Q: The target is methionine--tRNA ligase, or possibly one domain of it: MITYDDFKKLELRVAVIKEASFHPDADKLYVLKIDSGGTEKQLVAGIRQHYLPEELIGKQIIIIDNLEPKAVRGIMSNGMLLAASDEDGLSLICPDKPRKPGSTVK

The starting binder is this nanobody: QVQLVESGGGLVQAGGSLRLSCAASGSGIRIYAAGWYRQAPGKQREVVATSDSRGITNYADSVKGRFTISRDNDKNTVDLQMNNLKPEDTADYYCRAIILDSRGIYRLYWGQGTQVTVSS

Predicted complex (target, then binder):
């Protein structure tokens, strides 16, 4: 069981994907540049089998903005996007309607 | 520096034609996907025509049969042929493209826009 105070520790925010490139050493990974409300960050995300670059660039997504930075296959990731998956595929978690980049999730 | 530059806008009589061109400048770049958008005074920007990474085209209902989007990958251009123009086509027209640069980075670019005025 987690409390509401535990939930409040997560900085969940709307972000916009600005750039994408393929991770040089991992065939399932993108390297993404995202804008989370005036801050550009780099994410490494395992969604390459599910999305073409044209589906990603300009898309609004939900990220954990305060996750501890970590190297993923040698490239730094500063946050994490949210996705839902099942046996049929993967879907990015996104605002239902456009919101300002950096908008909080409650 | 990657830039998109539109050209070909202007004043035209209803029933006339214009060809808009969008050129992507930069060394070692390629247009990955592109489209033309427009914004009339007091209205929101809307999609007019798109050409995806496979070259599949899509058009707004209001322009189907009148407008044709085409790409020239050798020249890094995206054109919009506009025929049988109507006063309601009056707008600023914007080129939008996802460009793959020499570093292998995909990024979205917008042009500055070119104005089309269709007089009755």
């Amino acid at each position: 069981m987690i409390t509401y105070d535990d939930f409040k520790k997560l900085e969940l925010r709307v972000a916009v994907i600005k750039e994408a490139s393929f991770h040089p050493d991992a065939d399932k990974l993108y390297v993404l540049k995202i804008d989370s409300g005036g801050t550009e960050k780099q994410l490494v995300a395992g969604i390459r089998q599910h999305y073409l670059p044209e589906e990603l660039i300009g898309k609004q997504i939900i990220i954990i903005d305060n996750l501890e930075p970590k190297a993923v296959r040698g490239i730094m990731s500063n946050g994490m996007l949210l996705a839902a998956s099942d046996e049929d595929g993967l879907s990015l978690i996104c605002p239902d309607k456009p919101r300002k980049p950096g908008s909080t999730v409650k | 520096q990657v830039q998109l530059v539109e050209s070909g806008g202007g004043l035209v009589q209803a029933g006339g034609s214009l060809r808009l061109s969008c050129a992507a400048s930069g060394s070692g770049i390629r247009i990955y996907a592109a489209g033309w958008y427009r914004q009339a005074p007091g209205k929101q920007r809307e999609v007019v025509a798109t050409s995806d990474s496979r070259g599949i085209t899509n058009y707004a209902d209001s322009v189907k049969g009148r407008f044709t989007i085409s790409r020239d990958n050798d020249k890094n251009t995206v054109d919009l042929q506009m025929n049988n123009l109507k006063p309601e086509d009056t707008a600023d027209y914007y080129c939008r493209a996802i460009i793959l640069d020499s570093r292998g980075i995909y990024r979205l670019y917008w042009g500055q826009g070119t104005q089309v005025t269709v007089s009755s």

Where do they meet?

A: On the target's strand from K18 to F22 and a neighboring patch: helical P53 and E54, flanked by loop residues L52 and I57. The binder's CDR3 lies along the strand, while CDR1 and CDR2 face E54. Numbering is sequential along each chain, not an antibody scheme. Every structure and effect on binding here is computed, not measured. Each round tests binder substitutions against the template, the best design so far.

Q: With Y32→N in CDR1, would the complex be more or less stable?

A: Far less stable, by prediction. Y32 rests against the target's P53 and E54, and the variant has no reliable pose. Short, polar asparagine probably cannot replace the ring's packing.

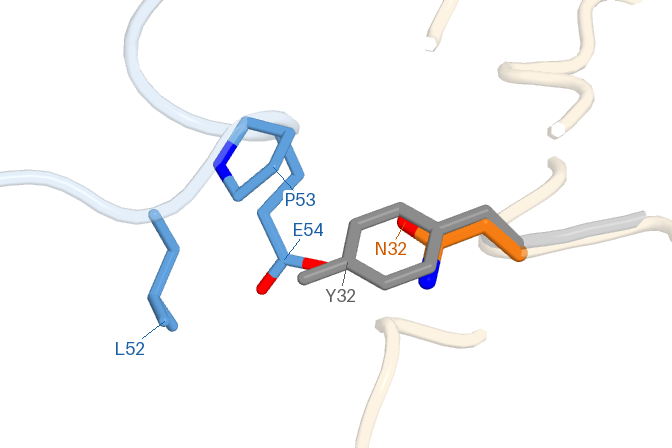
Y32→N overlaid on the earlier pose near target L52, P53 and E54, with the old side chain gray, the new orange and the target's residues blue. Each close-up shows one of several predicted models, with close polar atoms joined by dashes; the text goes by what most predictions agree on, which may be fewer bonds.

Q: Briefly, G104→S + L108→F in CDR3?

A: Predicted binding is badly impaired. G104 grazes the target's A20 and S21, and L108 sits against its I57. Both grow, and no dependable pose emerges, so either could be responsible.

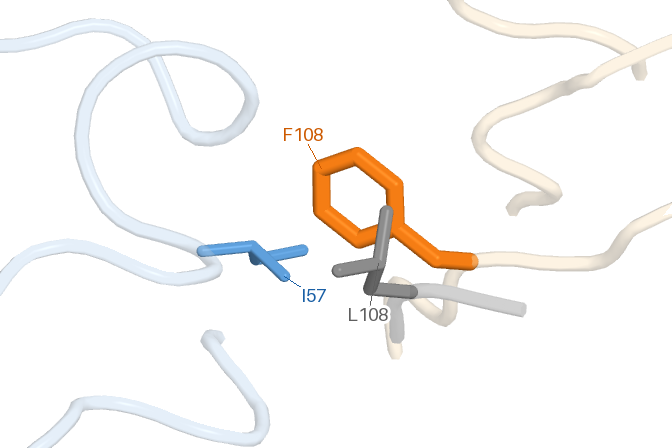
L108→F beside target I57.

Q: Tell me if Y106→I compromises binding.

A: It doesn't; predicted binding strengthens, and this becomes the template. Isoleucine keeps the backbone hydrogen bond to the target's A20 and the packing on A20, F22, P53 and I57. A fully nonpolar side chain may suit that hydrophobic patch better. Meanwhile, binder Y32 trades target E54 for F22, and binder R54 picks up target L52.

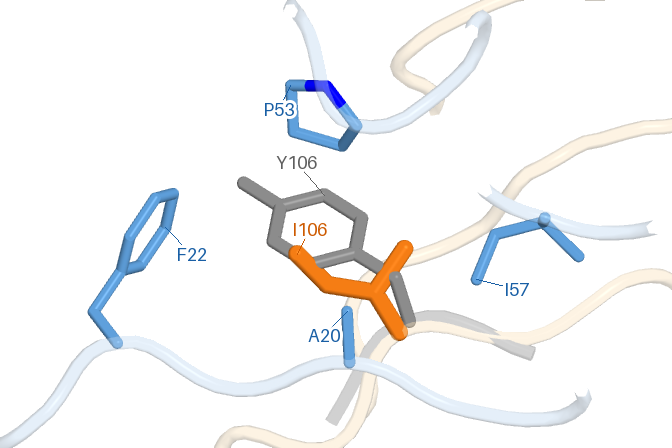
Y106→I among target A20, F22, P53 and I57.

Q: Would N58→K in CDR2 be preferred over the template?

A: No, the two are predicted to bind about equally, so the template stays. Neither side chain makes lasting contact with the target.

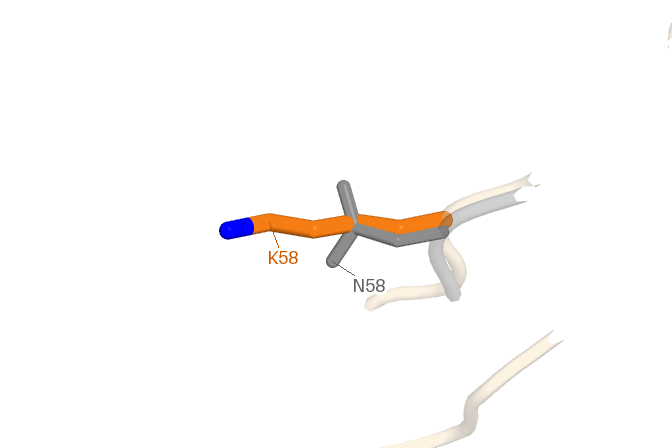
N58→K, with no target residue close enough to draw.

Q: Should R107→N go into affinity maturation?

A: No, it weakens modelled binding. Arginine lies against the target's E19 and forms a salt bridge with it. Asparagine offers only a hydrogen bond, probably a poor exchange for charge and packing.

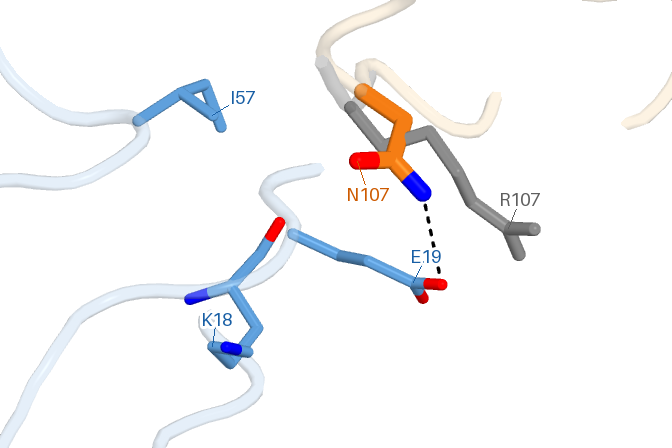
R107→N near target K18, E19 and I57.

Q: What would S53→E + G104→L do to stability?

A: The complex is predicted to be far less stable, with no trustworthy pose. Binder S53 hydrogen-bonds to target E54, which glutamate might repel, and leucine adds bulk beside the target's strand. Their effects cannot be separated.

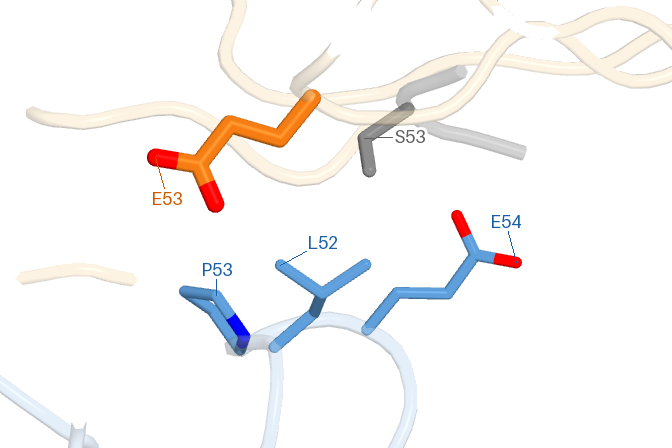
S53→E near target L52, P53 and E54.

Q: And Y32→T + R107→K?

A: They greatly impair predicted binding. Lysine preserves the packing and salt bridge with target E19, whereas threonine gives up target F22 and P53 and only brushes E54. Binder R54 also leaves target L52. Suspicion falls on threonine, though neither substitution is isolated.

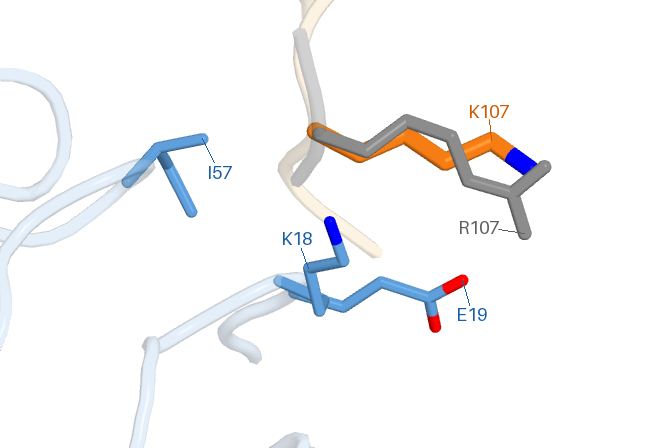
R107→K near target K18, E19 and I57.

Q: Does Y32→E compromise binding?

A: Yes, in the model. Packing on the target's F22 and P53 disappears, leaving a glancing contact with E54, whose negative charge is unlikely to welcome another.

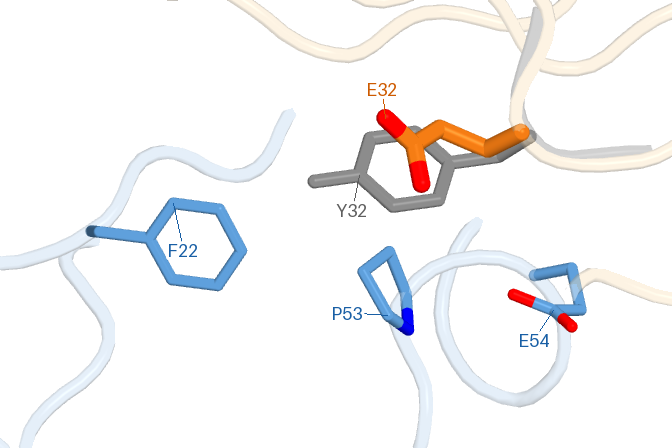
Y32→E near target F22, P53 and E54.

Q: Would Y32→F + I106→F be preferred for engaging the target?

A: Yes, the pair is predicted to bind better and becomes the template. F32 lies on the target's P53 and E54, no longer F22. F106 retains the backbone bond and packs on target A20, F22 and P53, though not I57. Nonpolar rings plausibly suit this surface, but neither earns the credit alone.

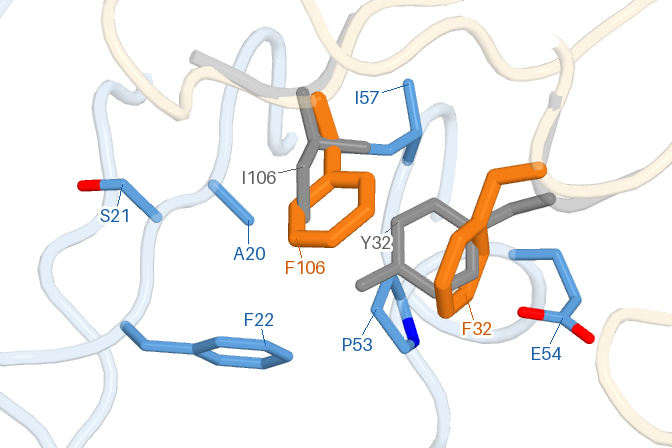
Y32→F + I106→F with target A20, S21, F22, P53, E54 and I57.

Q: Should F32→N + F106→V be carried forward?

A: No, expected binding falls. N32 hydrogen-bonds to target E54 but loses P53. V106 keeps the backbone bond and target P53 and gains I57, but no longer packs on A20 or F22. Binder S53 also loses its backbone bond to E54, and binder R54 leaves L52. The smaller side chains may cover too little.

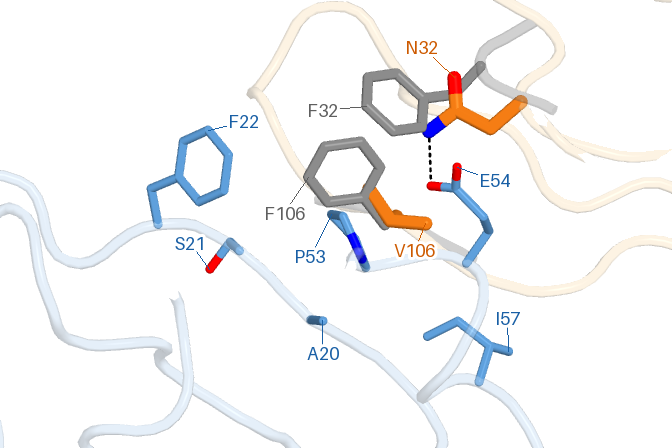
F32→N + F106→V with target A20, S21, F22, P53, E54 and I57.

Q: If F106→Y went in, would the complex be more or less stable?

A: Much less stable, the prediction says. Tyrosine keeps phenylalanine's contacts and adds target I57, while binder R54 loses target L52. That hardly explains so large a drop. The hydroxyl may be unwelcome in this nonpolar patch, consistent with isoleucine's earlier gain over tyrosine.

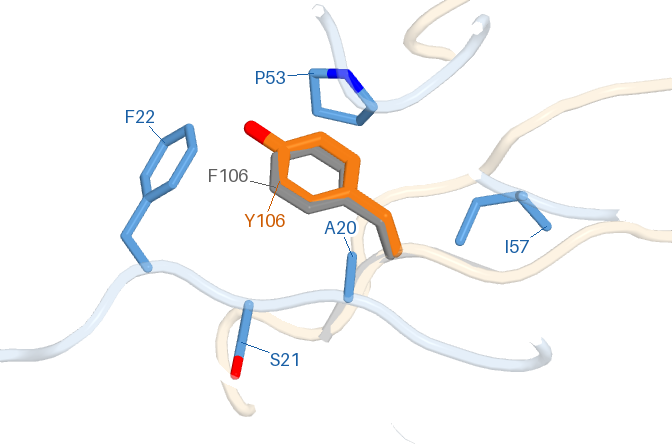
F106→Y among target A20, S21, F22, P53 and I57.

Q: Briefly, I105→D and binding?

A: Severely impaired in the prediction, with no reliable pose. Isoleucine leans on the target's E19, so aspartate presumably replaces packing with charge repulsion.

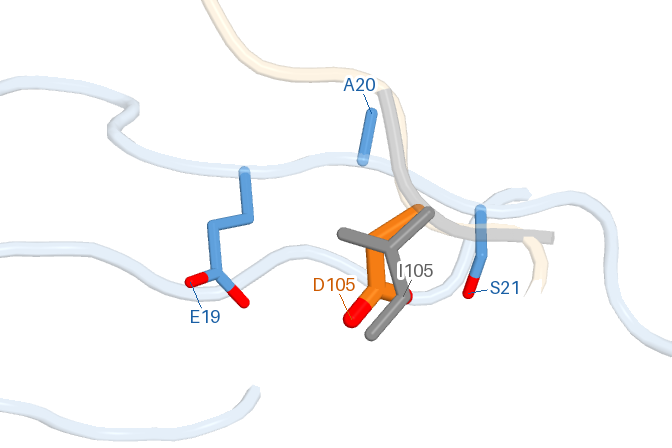
I105→D overlaid on the earlier pose near target E19, A20 and S21.

Q: Tell me if R107→Y compromises binding.

A: Yes, predicted binding weakens. Tyrosine still rests on target E19 but cannot form the salt bridge. Together with the asparagine result, this suggests the positive charge matters.

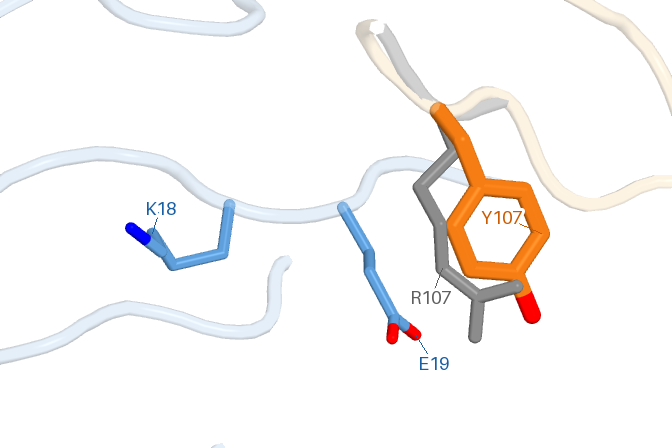
R107→Y near target K18 and E19.

Q: Would G104→I be preferred over the template?

A: No, the template is predicted to bind far better. Both residues merely skim the target's A20, S21 and F22, so contacts don't explain it. Both earlier variants that replace this glycine also fare badly, so the loop may need its backbone freedom.

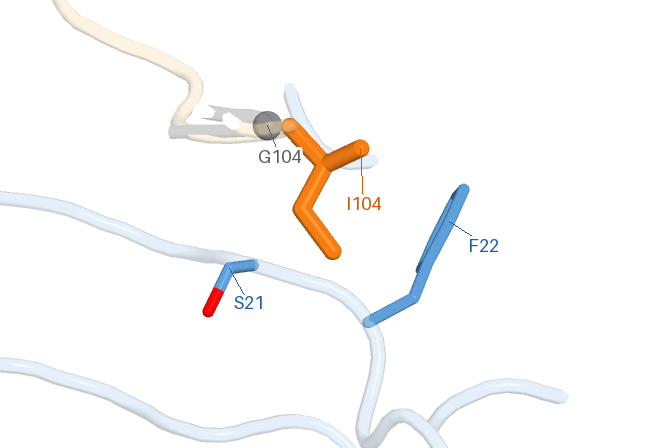
G104→I beside target S21 and F22.

Q: Should F32→K go into affinity maturation?

A: No, it sharply undermines modelled binding. Despite its opposite charge, lysine only grazes target E54, with no salt bridge. Packing on P53 is lost, as is binder R54's contact with target L52.

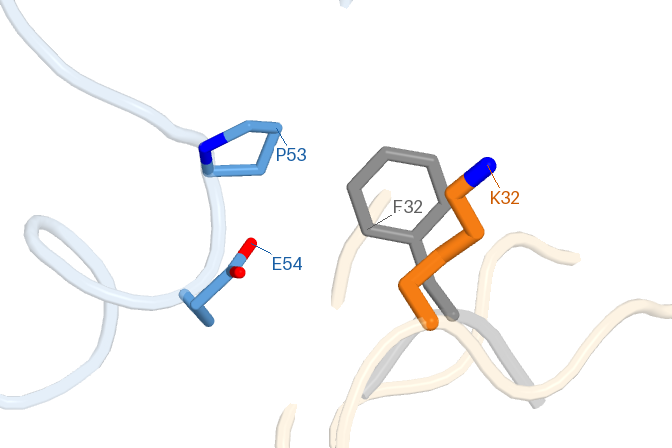
F32→K near target P53 and E54.

Q: With F32→Q, is the complex more or less stable?

A: More stable, by prediction, making this the template. Glutamine keeps the packing on target P53 and adds a hydrogen bond to E54. One methylene longer than asparagine, it apparently has the reach to do both.

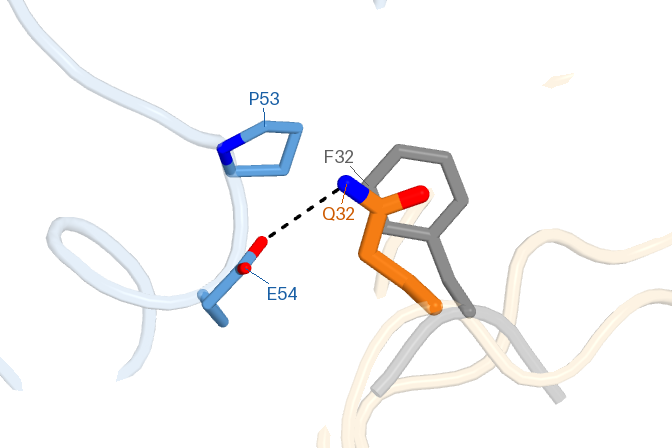
F32→Q near target P53 and E54.

Q: Which design is best overall?

A: That template, carrying Y32→Q + Y106→F relative to the start: QVQLVESGGGLVQAGGSLRLSCAASGSGIRIQAAGWYRQAPGKQREVVATSDSRGITNYADSVKGRFTISRDNDKNTVDLQMNNLKPEDTADYYCRAIILDSRGIFRLYWGQGTQVTVSS

It is predicted to bind far better than the starting nanobody, with a confidently modelled interface.

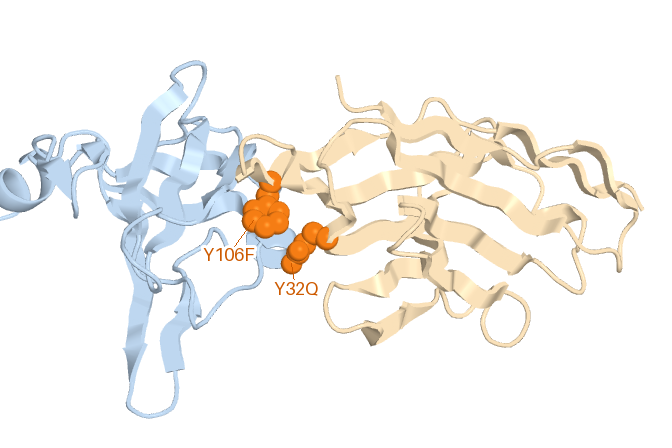
The whole final complex, target pale blue and binder pale orange, with side chains that differ from the start as orange spheres.

Q: What does this target want from a binder?

A: The predictions favor a sizeable nonpolar side chain at binder position 106, phenylalanine or isoleucine rather than tyrosine, covering target A20, F22 and P53 while its backbone bonds to A20. Position 32 does best when it packs on target P53, ideally as glutamine that also hydrogen-bonds to E54; the short or charged residues tried there fare poorly.

Target E19 favors a positive charge at binder 107 and the packing of I105, where an acid is best avoided. Binder G104 is best left as glycine. In the final model, binder A33, S53 and I98 also engage target E54, I98 reaches I57, and binder R54 rests on L52, though none of these is tested alone.